Engineer: The target is a bacterial response regulator with a CheY-like receiver domain and a winged-helix DNA-binding domain. The sequence used is: MRTALIIEDNDNNLELIRFILQQAGYRVRFAMTGEEGVQQALTIPPDFIVLDIQLPDINGLEVLKRIRAHPVGKTVPIIAMTSYAMSGDRERLLEAGCTSYIEKPIDPMTVIAQIQAVIGKETS

The starting binder is this nanobody: QVQLVESGGGLVQPGGSLRLSCAASGRSFNILVVNWVRQPPGKGLEWVSGIVVLYNYAVYADSVEGRFTIIRDNDKKMVYLQMTSLKTEDTAVYYCAKDKQSRGSPERIFVSEGQGTQVTVSS

Predicted complex (target, then binder):
Amino acid sequence: MRTALIIEDNDNNLELIRFILQQAGYRVRFAMTGEEGVQQALTIPPDFIVLDIQLPDINGLEVLKRIRAHPVGKTVPIIAMTSYAMSGDRERLLEAGCTSYIEKPIDPMTVIAQIQAVIGKETS
Amino acid sequence: QVQLVESGGGLVQPGGSLRLSCAASGRSFNILVVNWVRQPPGKGLEWVSGIVVLYNYAVYADSVEGRFTIIRDNDKKMVYLQMTSLKTEDTAVYYCAKDKQSRGSPERIFVSEGQGTQVTVSS
């Protein structure tokens, strides 16, 4: 059973994303600050990360950079959740180490397919 | 904050039907994720179903899919669990609950403000 780490400070977004991922068969951990998220990603490596770029302490771009700077976090898929629609913002996310991104607001009908396009479906 | 209290349990025969109610108090009903969980005699909690109220998006455990339906009522701030084709193995205390999972832990923690509502399926 693959494990997800969600890095998101909004309780309502967390509840939605946790529910959706749990129903898709993932074990889920979460962090509500960028620094907590980096610590969890590096000490208990997940199979993938869902990262909200807007966080209360540090920017999500900084979270990406910190995770990617450490060998433990070099290859883990990181899917950013962002409200940014500008192409420059998307390019900055990818350059900072994001594997893919999903535009907010999250659609519960499609978000699992979007994530699985990045990480692959569960085998068996 | 939002508090969830379940009611409507009872004694029914196998093959019967029963509707449980989950009353939500507090604001922001439409953004809730409401879970139905049950505790069969001598066993731990078992997740039954859940609904994302905003999207009317419901998911069911395999053991109840096709027999149980979650229904929302935004005006009354209620979520219902309509149970049909009941079986003796559906006997349990039922709760409507929020998942209050702690940060950093993968364990879901279902929390309800109610005492649970007993459903007994017996001839």

How does it sit?

Analyst: Every structure and binding effect here is computed, not measured. Numbering is sequential along each chain, with no antibody scheme. The binder's Val33, Trp47, Val52 and Val59 cover a target helix bearing Glu15, Leu16, Phe19 and Gln23. Its Tyr55 and Tyr57 meet the loop at target Pro108. Its CDR3 loop stretches from target Arg18 across the Arg27 to Phe30 strand and on to Glu36.

Engineer: Should I prioritize Gln101Asp + Arg103Asp when choosing binders to make?

Analyst: No, predicted binding falls sharply. In CDR3, Gln101 hydrogen-bonds to target Arg18, Gln22 and the Val28 backbone, while the binder's Arg103 forms a salt bridge with target Glu36. The mutant cannot be placed reliably. Shortening one side chain and reversing the other's charge could each be responsible.

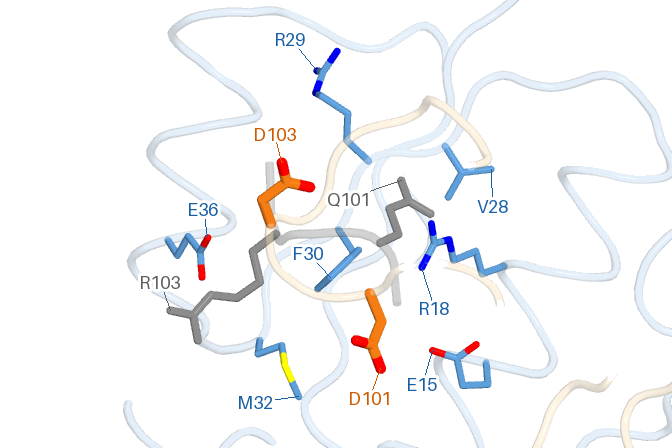
Gln101Asp + Arg103Asp near target Arg18, Phe30 and Glu36, with old side chains gray, new ones orange and target residues blue. In every panel, a dashed line is a polar contact in that particular model; the text follows the consensus of the predictions, so the two can differ.

Engineer: Is Ile31Gln tolerated without loss of affinity?

Analyst: Yes, predicted affinity is about the same. This CDR1 residue keeps its contact with target Asn12, and the amide adds a hydrogen bond, perhaps only replacing one to water. The starting design remains the incumbent.

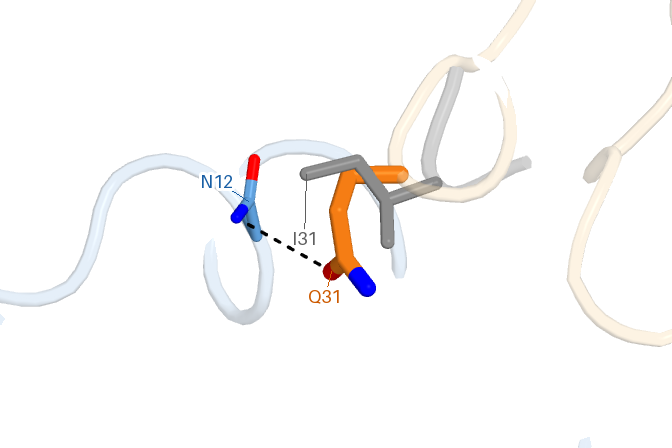
Ile31Gln beside target Asn12.

Engineer: Compared with the incumbent, does Val33Lys + Tyr57Lys + Pro106Trp improve binding?

Analyst: No, modelled binding declines steeply, leaving no dependable structure. The binder's Val33 lies against target Glu15 and Phe19, its Tyr57 against target Pro108 and Met109, and its Pro106 against target Arg27 and Arg29. Charges beside nonpolar surfaces or the bulky tryptophan might hurt, but their effects are inseparable.

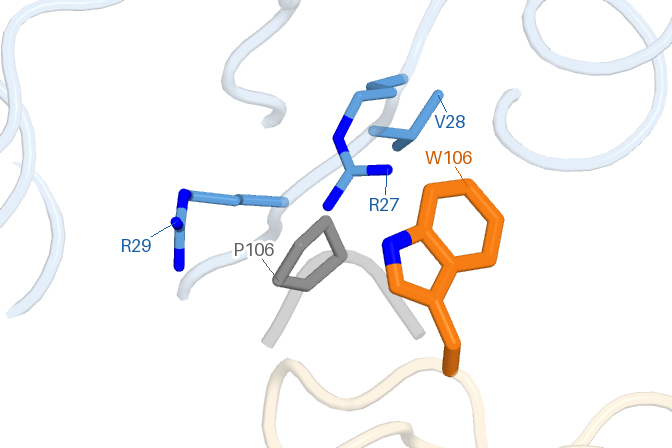
Pro106Trp laid onto the earlier design's pose, by target Arg27, Val28 and Arg29.

Engineer: Is binding lost with Tyr55Trp + Gly104Leu?

Analyst: Yes, it is predicted to decline. The larger CDR2 ring reaches target Pro105 and Ile106 as well as Pro108. However, binder position 104 loses its backbone hydrogen bonds to target Arg29 and Phe30, and its neighbours shed contacts too. Loosening from that strand may outweigh the added surface.

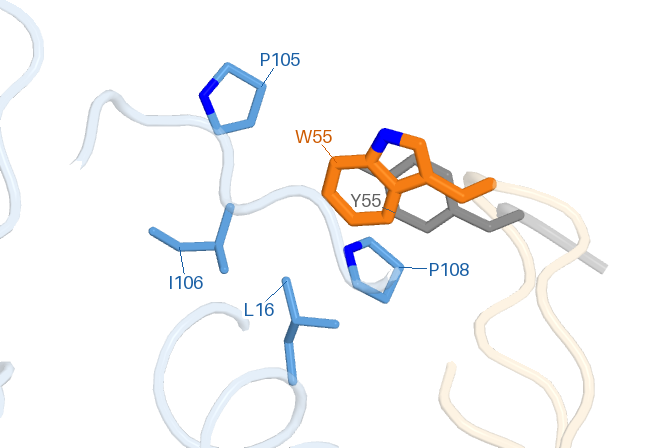
Tyr55Trp among target Leu16, Pro105, Ile106 and Pro108.

Engineer: Should I prioritize Ile51Phe + Gly104Ser?

Analyst: No, computed binding falls. Binder position 51 only grazes target Phe19 with either side chain. Serine at 104, though small, loses the same backbone bonds as leucine, which again suggests the strand contact matters, without isolating it.

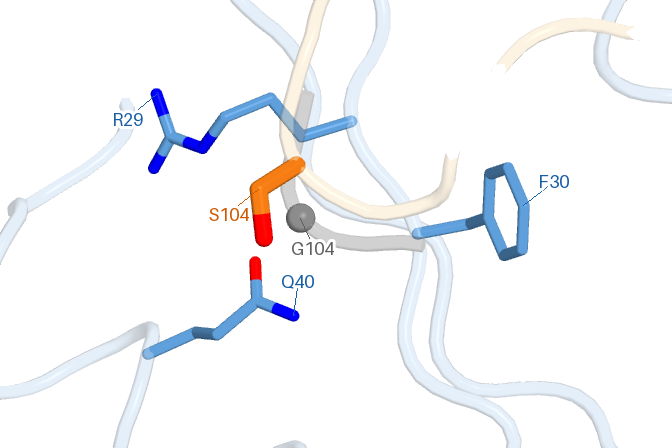
Gly104Ser with target Arg29, Phe30 and Gln40.

Engineer: Is Val33Thr + Val59Met tolerated?

Analyst: Yes, and predicted affinity even improves, making this the incumbent. The threonine hydroxyl bonds to target Glu15 while staying against Phe19, and the longer, flexible methionine still covers target Phe19 and Gln23. The binder's Trp47, Leu54 and Tyr57 gain contacts with target Phe19, Asn12 and Ile20, respectively. That better fit may offset a lost salt bridge from binder Lys98 and a lost backbone bond from its Asp99. This mutant alone cannot assign the credit.

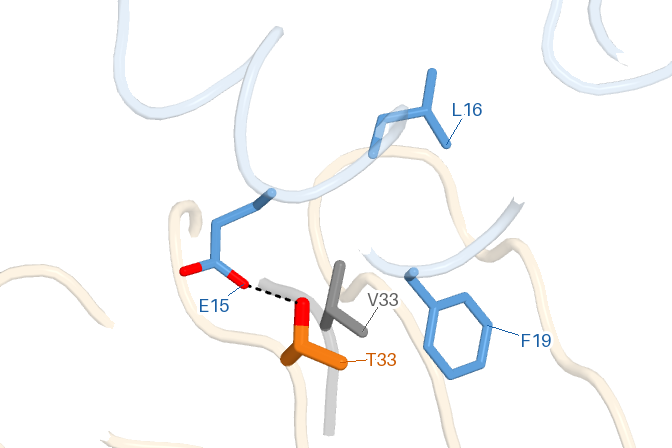
Val33Thr beside target Glu15, Leu16 and Phe19.

Engineer: Does Tyr55Phe + Gly104Arg bind better than this new incumbent?

Analyst: No, binding is expected to decline. Without its hydroxyl, the ring keeps target Asn12 and Leu16 but loses Pro108. The arginine reaches target Gln39 and Gln40 but gives up the position's backbone bonds to the strand, although binder Arg103 gains one to target Phe30. Either mutation could be costly.

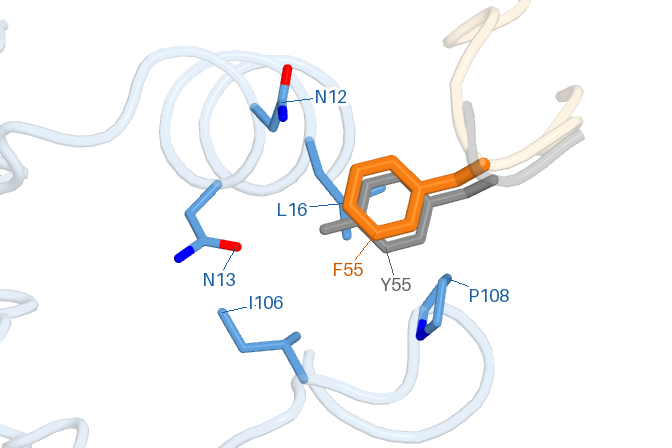
Tyr55Phe near target Asn12, Asn13, Leu16 and Pro108.

Engineer: Is binding lost with Leu54Gly?

Analyst: No, the prediction is a gain, and the mutation is carried forward. Leucine in CDR2 rests on target Asn12, which glycine scarcely reaches, so contacts don't explain the result. Glycine might let the loop turn with less strain.

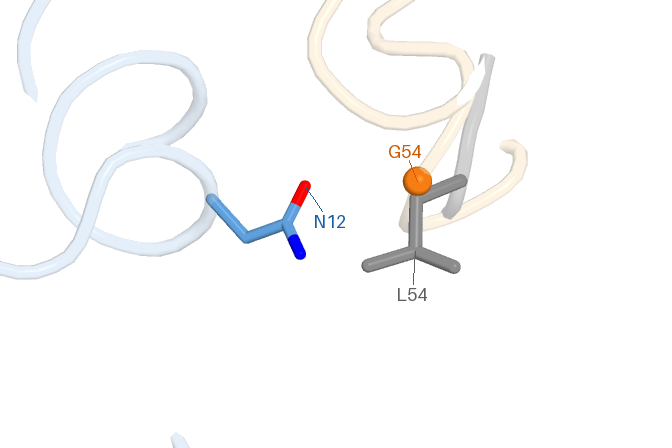
Leu54Gly next to target Asn12.

Engineer: Should I prioritize Asn30Ser + Asn35Ser + Arg103Lys?

Analyst: Yes, predicted binding rises, and all three join the incumbent. Neither serine makes much contact. Lysine keeps arginine's positive charge, its salt bridge to target Glu36 and its contact with Phe30, but leaves Met32. Binder Thr33 and Asp99 gain hydrogen bonds to target Arg18, while binder Gln101 loses its own. The binder's Gly104 releases target Phe30 but holds Arg29. No single mutation can be credited for this rearrangement.

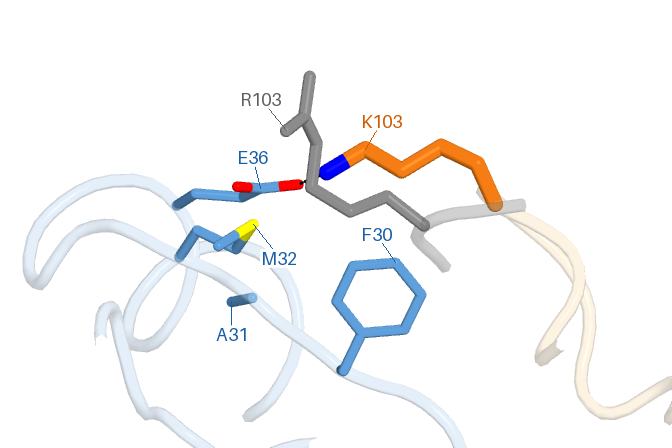
Arg103Lys with target Phe30, Met32 and Glu36.

Engineer: Is Val52Tyr tolerated without loss of affinity?

Analyst: No, the predicted loss is large, and no trustworthy pose emerges. The valine nestles against Glu15, Leu16 and Phe19 on the target helix, where there is probably no room for an aromatic ring.

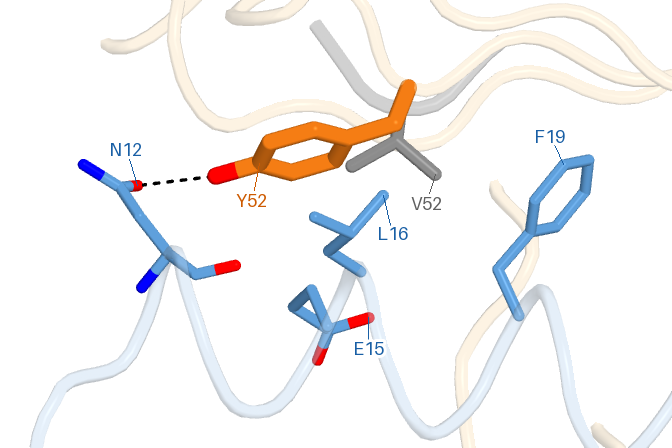
Val52Tyr by target Asn12, Glu15, Leu16 and Phe19.

Engineer: Against the incumbent, does Gly50Tyr + Tyr57Val improve binding?

Analyst: No, computed binding is far weaker, and the placement is uncertain. The binder's Tyr57 spans a hydrophobic patch of target Leu16, Phe19, Ile20, Pro108 and Met109, which valine is probably too short to cover. Its Gly50 sits at the edge of target Phe19, where a new ring could also crowd the interface.

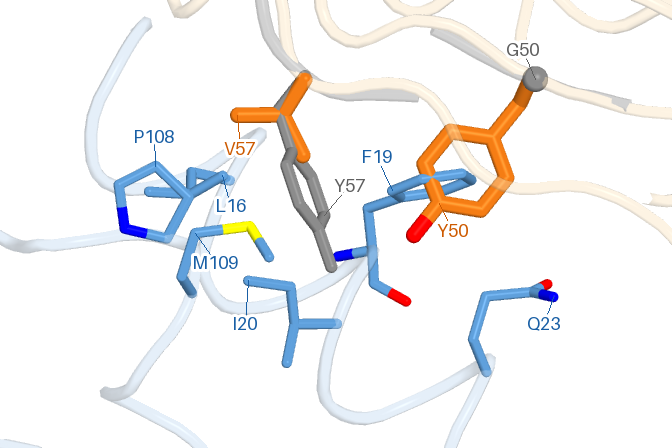
Gly50Tyr + Tyr57Val laid onto the earlier design's pose, near target Phe19, Ile20, Pro108 and Met109.

Engineer: Is binding lost with Val52Lys + Met59Phe + Asp99Leu?

Analyst: Yes, the predictions show a severe drop, with no reliable complex. Lysine brings charge to valine's largely nonpolar site, phenylalanine replaces a flexible chain over target Phe19 and Gln23, and leucine cannot keep aspartate's salt bridge to target Arg18. Any of these could contribute.

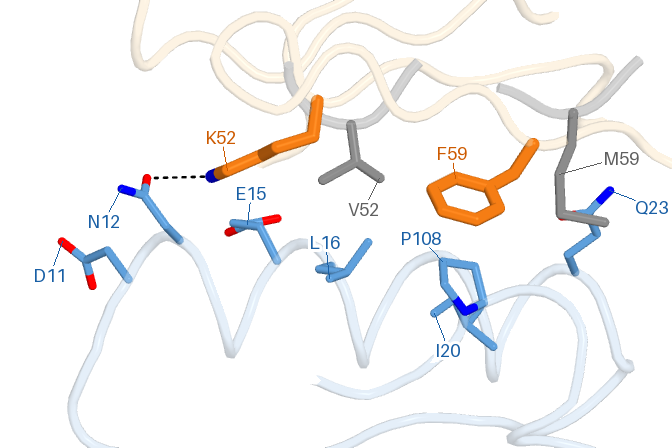
Val52Lys + Met59Phe with target Glu15, Leu16, Ile20 and Gln23.

Engineer: Should I prioritize Pro106Glu + Arg108Pro?

Analyst: No, modelled binding falls. The glutamate adds salt bridges to target Arg27 and Arg29, but the new proline loses arginine's hydrogen bond to target Gln23. Farther off, binder Thr33 loses target Arg18, and binder Tyr57 loses target Phe19. Moving a proline within CDR3 may reshape the loop at a cost the charge pairs cannot repay.

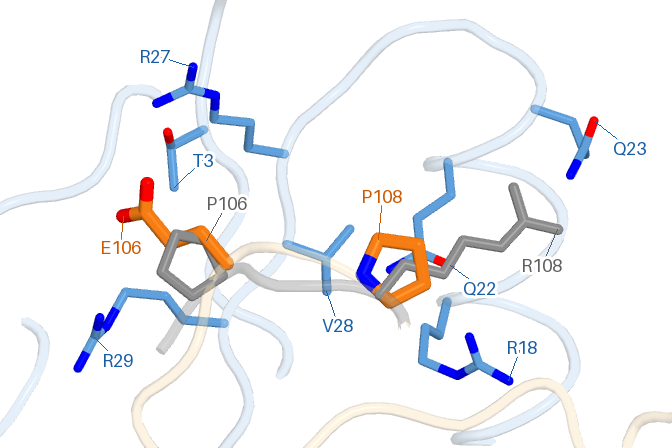
Pro106Glu + Arg108Pro near target Gln22, Gln23, Arg27 and Arg29.

Engineer: Is Val52Asn tolerated?

Analyst: No, predicted affinity drops a long way. Asparagine still meets target Leu16 and Phe19 but not Glu15, and the binder's Trp47 and Tyr57 both come off target Phe19. Since asparagine is close to valine in size, this site seems to need nonpolar character as well as compactness.

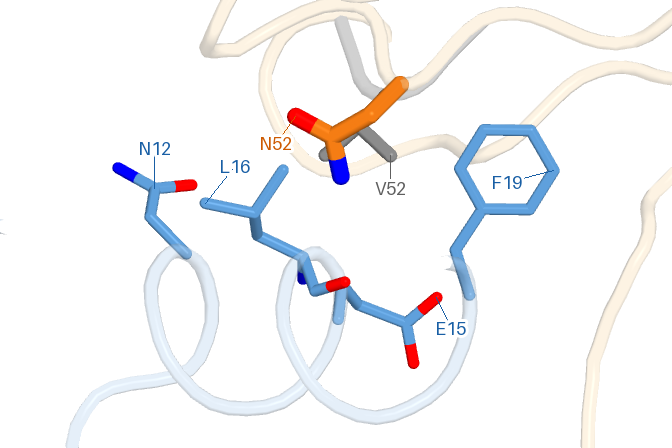
Val52Asn by target Asn12, Glu15, Leu16 and Phe19.

Engineer: Does Thr33Val improve on the incumbent?

Analyst: No, predicted binding is on a par, so threonine stays. Valine gives up the hydrogen bonds to target Glu15 and Arg18 but lies against Glu15 and Phe19. Those bonds apparently add little. That points to Val59Met as the source of the earlier paired gain, though the surrounding sequence has since changed.

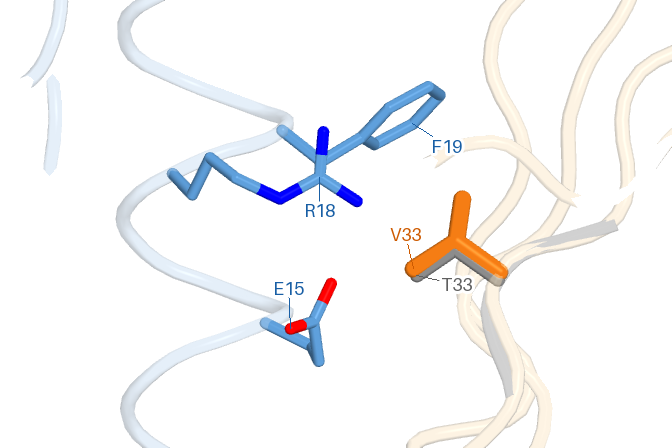
Thr33Val beside target Glu15, Arg18 and Phe19.

Engineer: Is binding lost with Ser30Asp + Gly104Arg?

Analyst: No, it is predicted to be roughly preserved, and the incumbent stands. Binder position 30 still only brushes target Asn12, and this time the arginine keeps the backbone bond to target Arg29. Glycine is therefore not indispensable. The weaker mutants at 104 all lose that bond, though each carries another mutation too.

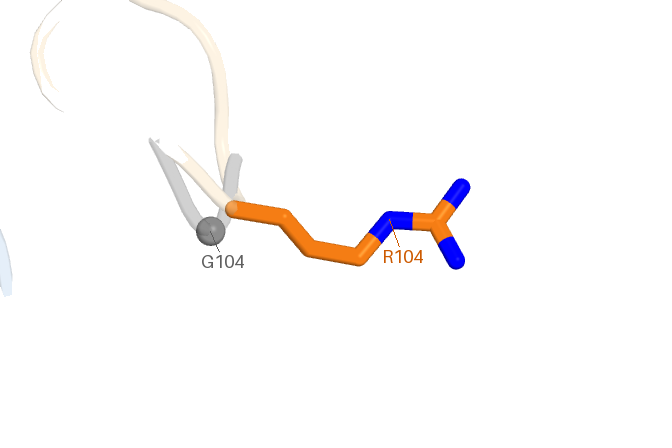
Gly104Arg, with no target residue close enough to be drawn.

Engineer: Which design is best overall?

Analyst: The one carrying Asn30Ser + Val33Thr + Asn35Ser + Leu54Gly + Val59Met + Arg103Lys, with a confidently modelled interface and far better predicted binding than the start: QVQLVESGGGLVQPGGSLRLSCAASGRSFSILTVSWVRQPPGKGLEWVSGIVVGYNYAMYADSVEGRFTIIRDNDKKMVYLQMTSLKTEDTAVYYCAKDKQSKGSPERIFVSEGQGTQVTVSS

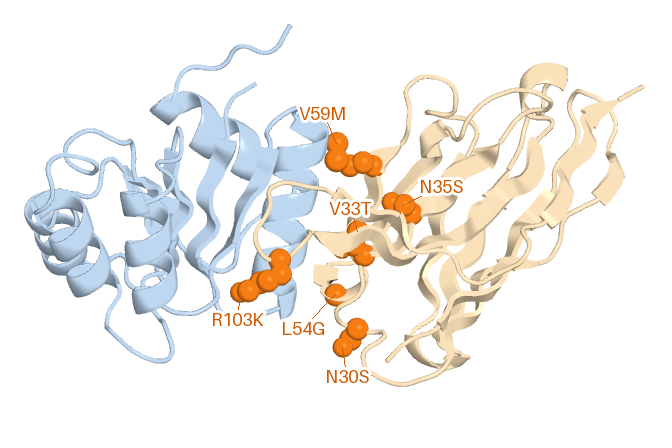
The whole final complex, target pale blue and binder pale orange, with side chains that differ from the start as orange spheres.

Engineer: What does this target want from a binder?

Analyst: The predictions favor a close nonpolar fit around target Leu16 and Phe19. The binder supplies a compact Val52, a broad aromatic Tyr57 and a flexible Met59, flanked by Trp47 and Tyr55. Glycine is preferred over leucine at 54, and either threonine or valine serves at 33.

Along CDR3, they favor polar partners: an acid at 99 for target Arg18, glutamine at 101 for target Gln22 and the Val28 backbone, a positive charge at 103 for target Glu36, and a backbone at 104 that bonds to target Arg29.

They argue most directly against bulk or polarity at binder position 52. Less certainly, because those mutations come in combination, they discourage removing the ring at 57, placing acids at 101 and 103, or moving the CDR3 proline. Extra hydrogen bonds or salt bridges alone are no reason to expect tighter binding.